Side-chain replacements in a minibinder for a yeast COX assembly protein

The starting design is a 78-residue helical minibinder that finds no reliable modelled position on its target, the COX assembly mitochondrial protein of Saccharomyces cerevisiae. However plausible, the structures and binding effects described here are computed, not measured.

Target sequence: MEQNKDPQMISKHNSRLPIWVLSPREEQQARKNLKTETYKKCANFVQAMADCAKANGMKVFPTCDKQRDEMKSCLLFYQTDEKYLDGERDKIVLEKINKLEKLCQKQSSTK

Starting design: NEEKIIEAIDKMSELLDILEEFDDGLDEVEESVMEFFEKFAEELEEEAKKGSRRVRRRVRRIIRRIRRFIRRIRRQMQ

Co-folded model of the target and the binder:
């Protein structure tokens, strides 16, 4: 119960995964981060769709079909290309490493 | 007339399906996007008043979905 908050850098030898392997919760965070980055990368297409929709009102859905399709393709591309999810995973691993390095520095200082 | 309303609902549902997959990560959405959704909901509600009970039920459902989406995005932007 209390073992999981111990600041030890080193995984337990008997069953713990290496620190650079993501837990299921960390995998979920990586996917959430990817959604945020995907929206930022596709912001120009989202804005183009919004501008077209504002100009056309209820007629948006044949008039702006091109903008809709382009927005959809952009969003789908970043969600399905493995490289982008792997990038978000890498960010989480680096964060974990940095936090553990800081904890080890504090423990050394205490001595 | 009802055919056009149903088509508009279906296409709005497709648009919302796309955007709602990413709403967890939305930090900033331009106000013009929110204004579009609000105006679409108002116009659709007005068009549906003469429609059948089935059409009015579908319209209320999509309007509720649109309002929920707008409120969530505005909360995140505050």
């Amino acid at each position: 119960m209390e073992q999981n908050k111990d600041p030890q850098m080193i995984s337990k030898h008997n069953s713990r995964l290496p620190i650079w392997v993501l837990s299921p919760r960390e995998e979920q965070q990586a996917r959430k981060n990817l959604k945020t980055e995907t929206y930022k990368k596709c912001a120009n297409f989202v804005q183009a769709m919004a501008d077209c929709a504002k100009a056309n009102g209820m007629k948006v859905f044949p008039t702006c079909d091109k903008q809709r399709d382009e927005m959809k393709s952009c969003l789908l591309f970043y969600q399905t290309d493995e490289k982008y999810l792997d990038g978000e995973r890498d960010k989480i691993v680096l964060e974990k490493i940095n936090k553990l390095e800081k904890l080890c520095q504090k423990q050394s200082s205490t001595k | 007339n009802e055919e056009k309303i149903i088509e508009a609902i279906d296409k709005m549902s497709e648009l919302l399906d796309i955007l709602e997959e990413f709403d967890d990560g939305l930090d900033e959405v331009e106000e013009s996007v929110m204004e579009f959704f609000e105006k679409f909901a108002e116009e659709l509600e007005e068009e549906a008043k003469k429609g059948s009970r089935r059409v009015r039920r579908r319209v209320r459902r999509i309007i509720r979905r649109i309002r929920r989406f707008i409120r969530r995005i505005r909360r995140q932007m505050q």

Every replacement is in the binder. Each trial builds on, and is compared with, the best design so far, called the parent sequence.

Trial 1. Binder Gly25 lies in a loop and Glu30 in helix 2, neither with dependable contacts. Is the variant with p.Gly25Ser and p.Glu30Tyr a tighter or a looser binder? Result: Tighter, by prediction, and it becomes the parent sequence. Ser25 rests against target Tyr39, while Tyr30 has no lasting contact. Serine may steady the loop, although either replacement could be responsible.

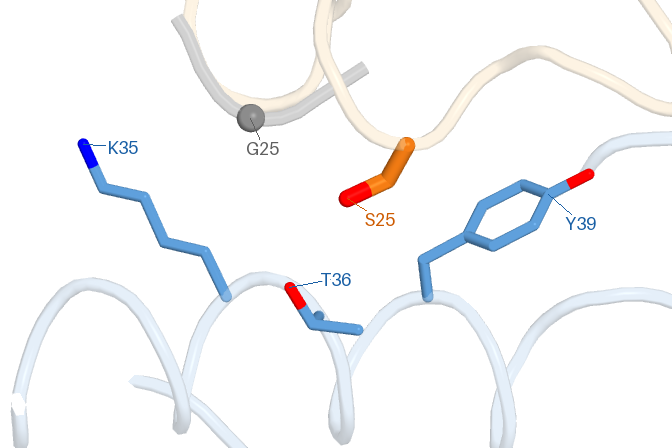
The p.Gly25Ser site near target Lys35, Thr36 and Tyr39, with the old binder laid onto the new pose (old side chain gray, new orange, target residues blue). Throughout, dashed lines are the polar contacts of just the one model drawn; a bond that most other predictions lack is treated as absent in the text.

Trial 2. Binder Phe22, in helix 1, lies against target Lys35, Thr38, Leu75 and Gln79; Glu28, in helix 2, grazes target Tyr39 and Gln47. Are p.Phe22Tyr and p.Glu28Pro likely to make the binder stickier? Result: No, it is predicted to be less sticky, and both are dropped. Tyr22 keeps the old partners except Gln79, and Pro28 meets target Tyr39. Proline lacks a backbone hydrogen-bond donor and may distort the helix.

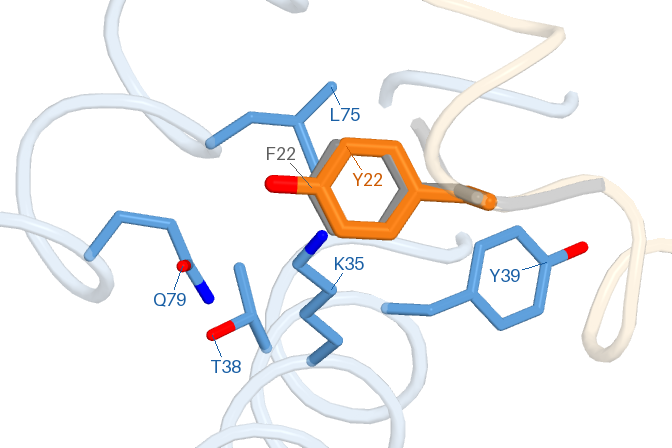
The p.Phe22Tyr site with target Lys35, Thr38, Tyr39, Leu75 and Gln79.

Trial 3. Binder Phe22 still sits by target Lys35 and Leu75, and Val29, in helix 2, touches target Gln47. How do p.Phe22Tyr and p.Val29His alter the interaction? Result: The modelled interaction is enhanced, and both enter the parent sequence. Tyr22 trades target Gln79 for Tyr39. His29 fits against target Tyr39, Val46 and Gln47, hydrogen-bonding to Tyr39 and Gln47. Its polar ring plausibly suits this partly polar patch.

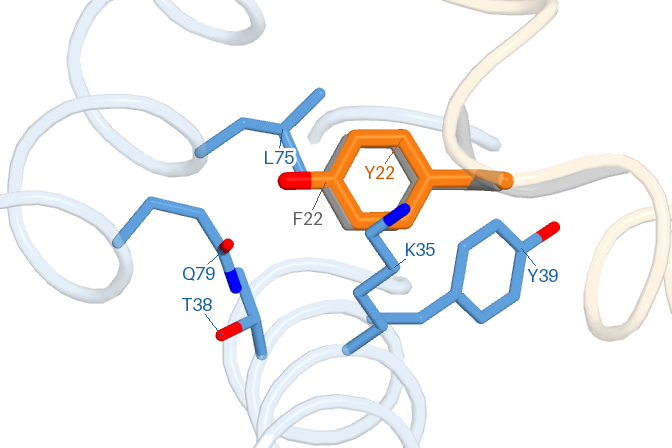
Target Lys35, Thr38, Tyr39, Leu75 and Gln79 around p.Phe22Tyr.

Trial 4. Binder Lys11, in helix 1, touches target Phe61 near the similarly charged Arg68. Binder Ser25 and Leu44 (helix 2) meet target Tyr39 and Met58, respectively. What do p.Lys11Asp, p.Ser25Thr and p.Leu44Val do to affinity? Result: They greatly reduce predicted affinity and are discarded. Asp11 forms a salt bridge with target Arg68, Thr25 shifts to target Thr36, and Val44 keeps its partner. Binder Met12 loses target Phe61 and binder Leu19 loses target Met71, so lost hydrophobic packing may outweigh the better charge pairing.

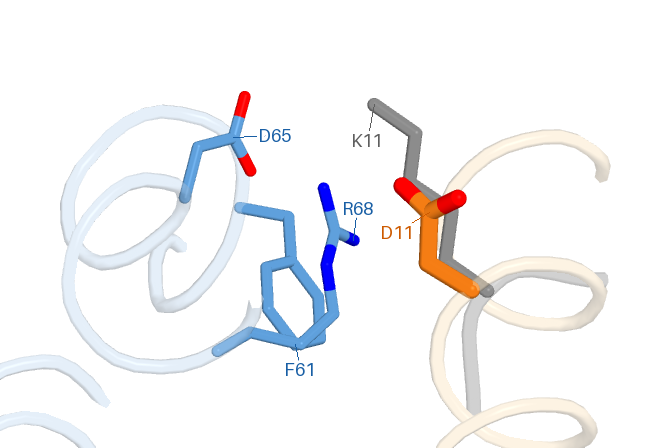
The p.Lys11Asp site with target Phe61, Asp65 and Arg68.

Trial 5. Binder Tyr22 contacts target Lys35, Thr38, Tyr39 and Leu75; Lys39, in helix 2, contacts target Gly57. Does the variant with p.Tyr22Trp and p.Lys39Arg bind more tightly? Result: No, computed binding is weaker, and the parent sequence stands. Trp22 adds target Gln79, and Arg39 hydrogen-bonds to the backbone of target Lys54. Binder Ser25 and Leu26 stop packing against target Tyr39, a possible cost that cannot be assigned to either replacement.

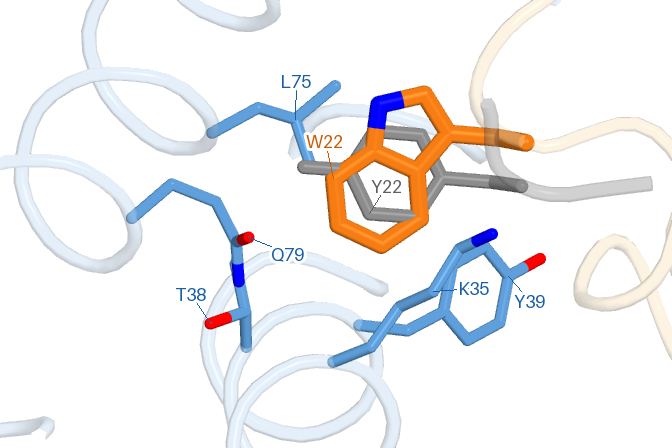
The p.Tyr22Trp site with target Lys35, Thr38, Tyr39, Leu75 and Gln79.

Trial 6. Binder Lys11 leans on target Phe61, and binder His29 hydrogen-bonds to target Tyr39 and Gln47. Do p.Lys11Gly and p.His29Asp give a tighter or a looser binder? Result: Much looser in the prediction, so neither is kept. Gly11 only brushes Phe61, and Asp29 retains just the bond to Tyr39. Both smaller residues probably give up useful packing, and glycine may also destabilize helix 1.

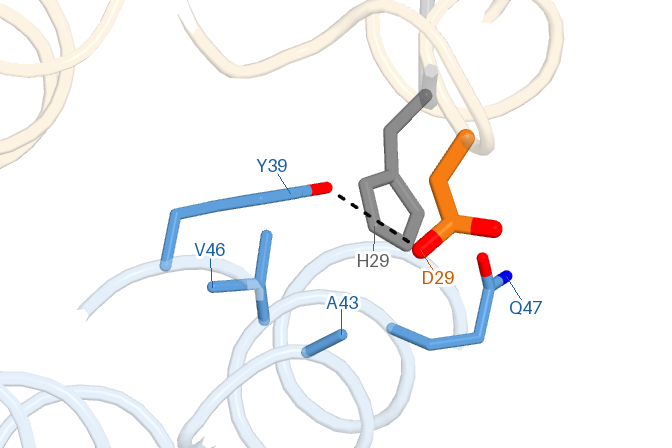
Target Tyr39, Ala43, Val46 and Gln47 around p.His29Asp.

Trial 7. Along binder helix 2, Glu28 grazes target Tyr39, Phe36 touches target Ala53 and Val60, and Phe40 covers target Met58, Val60 and Phe61. Are p.Glu28Phe, p.Phe36Tyr and p.Phe40Leu likely to make the binder stickier? Result: No, it is expected to be far less sticky, and all are dropped. The binder no longer has a dependable placement. The phenylalanines may be important for fitting the target's hydrophobic loop, but no reliable contacts remain to show why.

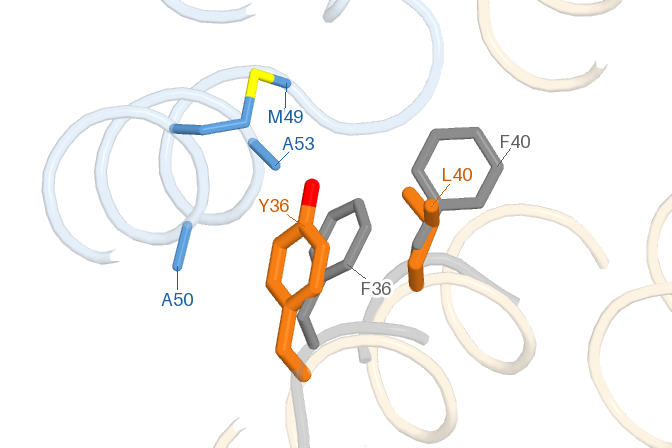
The p.Phe36Tyr and p.Phe40Leu sites with target Met49, Ala50 and Ala53, the old binder laid onto the new pose.

Trial 8. Binder Ser32, in helix 2, skims target Gln47, Ala50, Asp51 and Lys54, while binder Phe40 rests on the hydrophobic loop. How do p.Ser32Arg and p.Phe40Ile alter the interaction? Result: The predicted interaction is greatly diminished, and the parent sequence stays. Again the binder cannot be placed with confidence. Isoleucine may be a poor substitute for a broad ring, or arginine may crowd the interface.

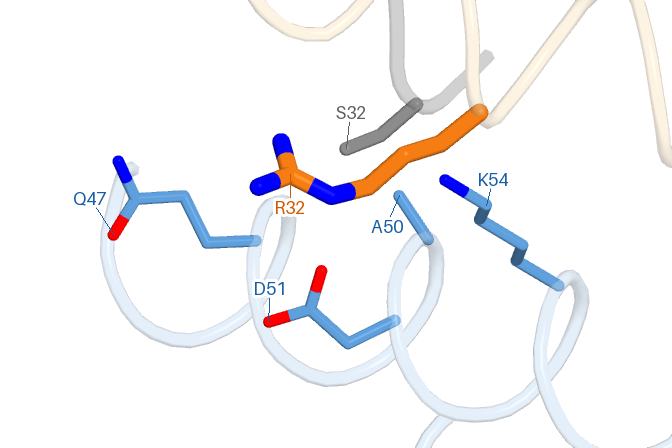
The p.Ser32Arg site with target Gln47, Ala50, Asp51 and Lys54.

Trial 9. In binder helix 2, Leu26 touches target Tyr39, and Glu43 lies against target Met58, hydrogen-bonding to its backbone. What do p.Leu26Tyr and p.Glu43Leu do to affinity? Result: Computed affinity falls sharply, and neither is retained. Tyr26 stays on Tyr39, and Leu43 touches target Gly57 and Met58 without the hydrogen bond. Binder Tyr22 and Ser25 both lose Tyr39, perhaps displaced by their bulkier neighbor.

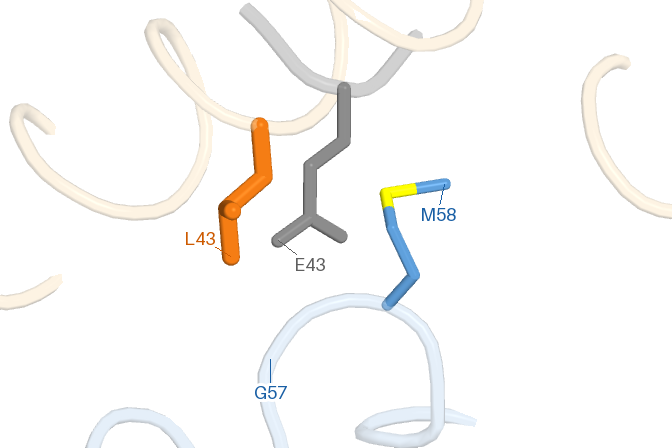
Target Gly57 and Met58 beside p.Glu43Leu.

Trial 10. Binder Ser25 touches target Tyr39, His29 bonds to target Tyr39 and Gln47, and Ser32 skims the surface around target Asp51. Do p.Ser25Leu, p.His29Asp and p.Ser32Lys tighten binding? Result: No, predicted binding is weaker, and all are discarded. Leu25 adds target Lys35 and Thr36, and Lys32 forms a salt bridge with Asp51. Asp29 loses target Val46 and the hydrogen bond to Gln47, which may outweigh those gains.

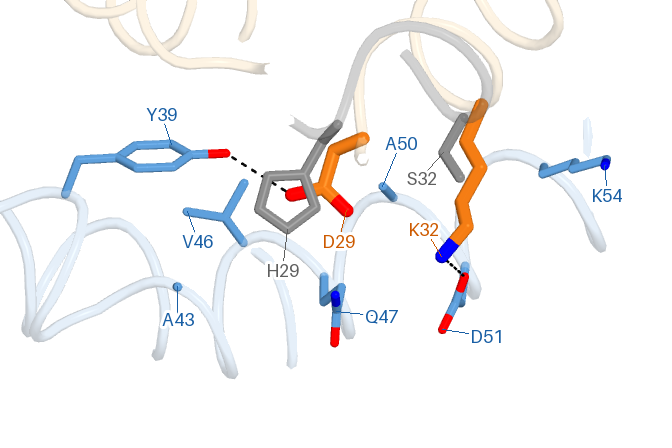
The p.His29Asp and p.Ser32Lys sites with target Tyr39, Val46, Gln47, Ala50, Asp51 and Lys54.

Trial 11. Binder Tyr22 nestles among target Lys35, Thr38, Tyr39 and Leu75, whereas Asp24, in the binder's loop, has no regular partner. Is the variant with p.Tyr22Gln and p.Asp24Tyr tighter or looser? Result: Far looser, as modelled, so the parent sequence remains. No trustworthy bound arrangement emerges. Position 22 probably needs a large ring, for which a ring at position 24 does not compensate.

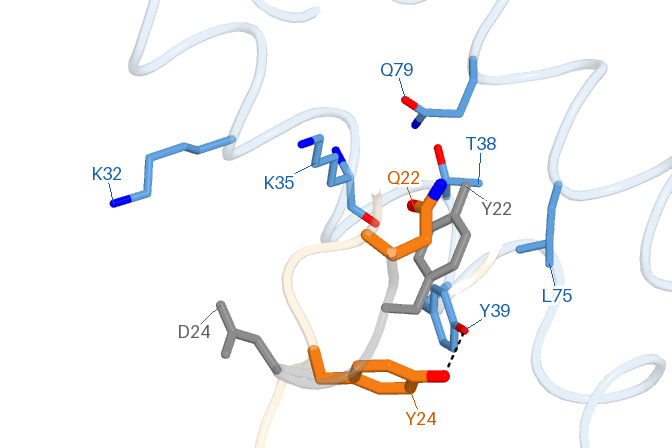
The p.Tyr22Gln and p.Asp24Tyr sites with target Lys32, Lys35, Thr38, Tyr39, Leu75 and Gln79.

Trial 12. Binder Phe36 contacts target Ala53 and Val60, and binder Glu43 bonds to the backbone of target Met58. Are p.Phe36Leu and p.Glu43Phe likely to make the binder stickier? Result: No, the prediction is a less sticky binder, and both are dropped. Leu36 moves to target Ala50 and Lys54, while Phe43 touches Met58 without hydrogen bonding. Together they seem to loosen the hold on the target's loop.

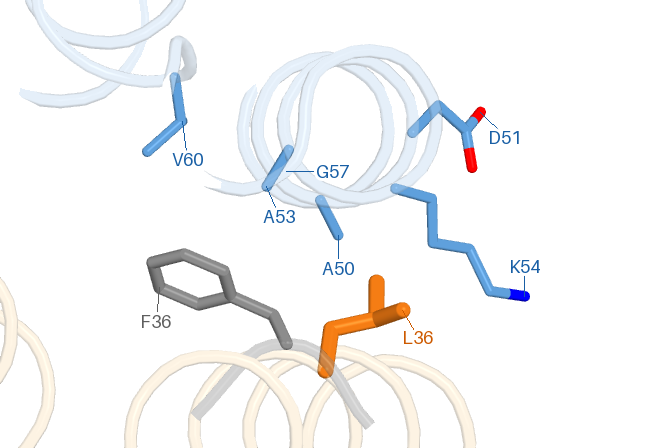
Target Ala50, Ala53, Lys54 and Val60 around p.Phe36Leu.

Trial 13. Binder Glu21, in helix 1, forms a salt bridge with target Lys35, and binder Ser32 sits lightly by target Ala50 and Lys54. How do p.Glu21Asp and p.Ser32Pro alter the interaction? Result: The computed interaction is much diminished, and neither is kept. Asp21 has a backbone hydrogen bond to Lys35 in place of the bridge, and Pro32 makes little contact. A mid-helix proline may bend helix 2, consistent with binder Tyr22 and Leu26 losing their packing against target Tyr39.

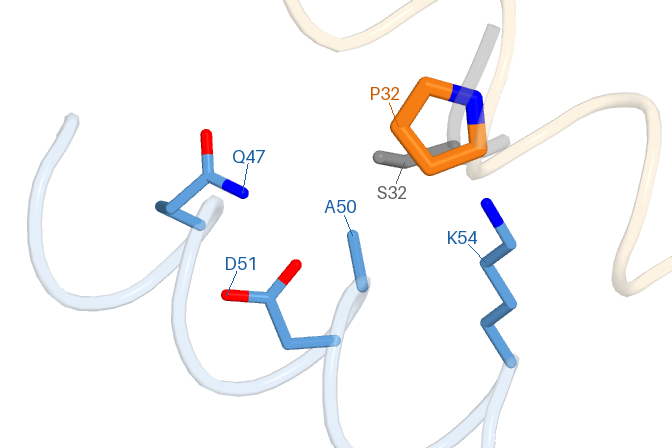
The p.Ser32Pro site with target Gln47, Ala50, Asp51 and Lys54.

Trial 14. Binder Lys11 touches target Phe61 near Arg68, and binder Phe40 spans target Met58, Val60 and Phe61. What do p.Lys11Glu and p.Phe40Tyr do to affinity? Result: They reduce predicted affinity, and the parent sequence stands. Glu11 pairs with target Arg68 but approaches the negatively charged target Asp65. Tyr40 retains only Met58, suggesting that its hydroxyl fits this nonpolar patch poorly.

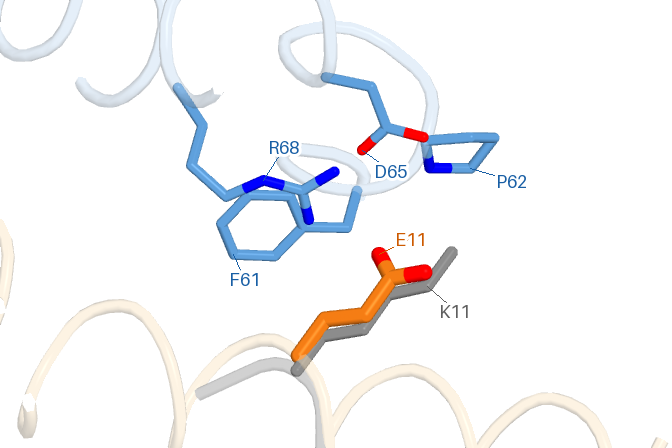
Target Phe61, Pro62, Asp65 and Arg68 around p.Lys11Glu.

Trial 15. Binder Lys11 meets target Phe61, Tyr22 meets target Lys35, Thr38, Tyr39 and Leu75, and Phe36 meets target Ala53 and Val60. Does the variant with p.Lys11Tyr, p.Tyr22His and p.Phe36Met bind more tightly? Result: No, modelled binding is far weaker, and all are discarded. Tyr11 hydrogen-bonds to target Asp65 and Arg68, but His22 loses Thr38 and Leu75, and Met36 loses Val60. The new polar bonds apparently cannot make up for the lost aromatic packing.

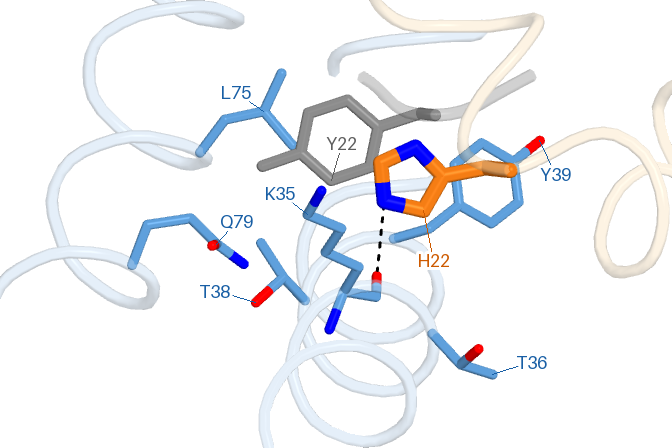
The p.Tyr22His site with target Lys35, Thr38, Tyr39 and Leu75.

Trial 16. Binder Tyr22 lies in the patch around target Lys35 and Leu75, Ser25 touches target Tyr39, and Val33, in helix 2, has no lasting contact. Do p.Tyr22Trp, p.Ser25His and p.Val33Phe give a tighter or a looser binder? Result: Tighter, by prediction, and all three join the parent sequence. Trp22 adds target Gln79; His25 adds target Lys35 and Thr36, hydrogen-bonding to the latter; and Phe33 reaches target Val46, Met49 and Ala50. The larger rings probably fill unused space. Trp22 also appears in trial 5, so it does not guarantee a gain.

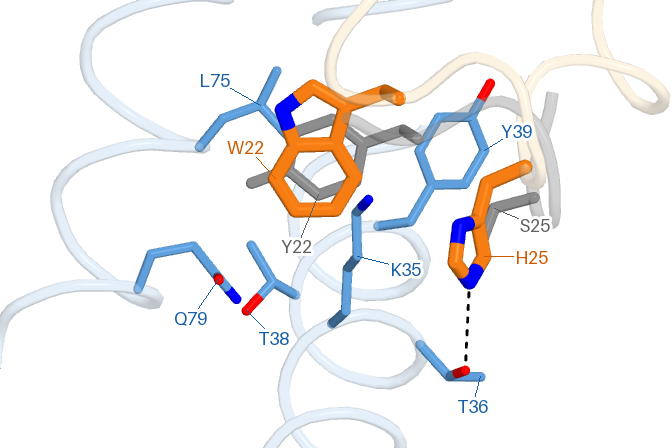
The p.Tyr22Trp and p.Ser25His sites with target Lys35, Thr36, Thr38, Tyr39, Leu75 and Gln79.

Trial 17. Binder Glu28 now rests on target Tyr39, while binder His29 touches target Ala43 and Val46 and bonds to Tyr39 and Gln47. Are p.Glu28Phe and p.His29Val likely to make the binder stickier? Result: No, it is predicted to be much less sticky, and both are dropped. Phe28 takes over the histidine's patch, and Val29 contacts target Gln47 and Ala50. Neither side chain can hydrogen-bond, and binder His25 loses its bond to target Thr36, suggesting that packing alone is insufficient here.

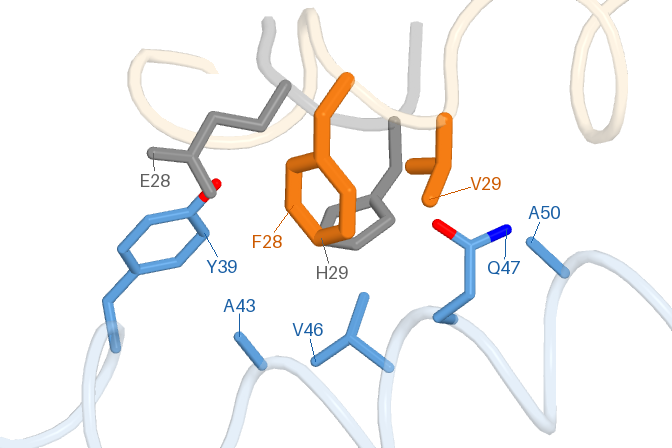
Target Tyr39, Ala43, Val46, Gln47 and Ala50 around p.His29Val and p.Glu28Phe.

Trial 18. Binder Lys11 touches target Phe61, Glu21 now bonds through its backbone to target Lys35, and Ser32 grazes target Gln47, Ala50 and Lys54. How do p.Lys11Met, p.Glu21Asp and p.Ser32Lys alter the interaction? Result: The predicted interaction is slightly diminished, and the parent sequence stays. Met11 and Asp21 preserve those contacts, and Lys32 forms a salt bridge with target Asp51. Binder Phe40 loses target Phe61, which may offset that gain.

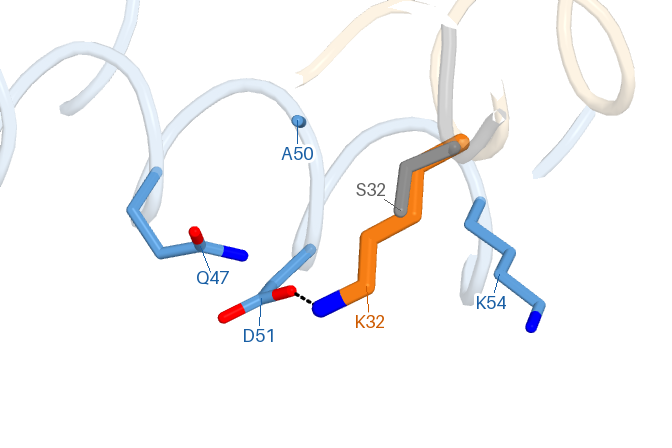
The p.Ser32Lys site with target Gln47, Ala50, Asp51 and Lys54.

The best design overall comes from trial 16 and is predicted to bind far better than the start, with a confidently modelled interface. Its net replacements are p.Phe22Trp, p.Gly25His, p.Val29His, p.Glu30Tyr and p.Val33Phe.

Final design: NEEKIIEAIDKMSELLDILEEWDDHLDEHYESFMEFFEKFAEELEEEAKKGSRRVRRRVRRIIRRIRRFIRRIRRQMQ

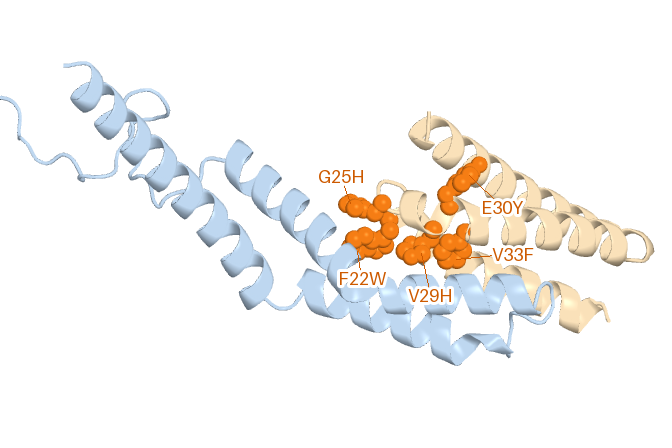
The whole final complex, with the target pale blue, the binder pale orange and side chains that differ from the start as orange spheres.

Because every trial combines replacements, preferences at single positions are inferences. Around target Lys35, Tyr39 and Leu75, the predictions favor a large aromatic residue at binder position 22. Nearby they favor side chains that both pack and hydrogen-bond: His25 facing target Thr36, and His29 facing target Tyr39 and Gln47. Further along, they favor phenylalanines at binder positions 33, 36 and 40, covering the target's hydrophobic surface from Val46 to Phe61. Binder Met12, Leu15 and Leu19 add nonpolar support against target Met49, Phe61 and Met71.

The predictions disfavor variants that put proline in helix 2, place glutamine or histidine at position 22, or replace binder Lys11, His29, Phe36, Phe40 or Glu43. New salt bridges to target Asp51, Arg68 or Lys72 do not rescue designs that lose packing elsewhere. Above all, the predictions favor continuous aromatic and hydrophobic packing, with the hydrogen bonds around target Tyr39 intact.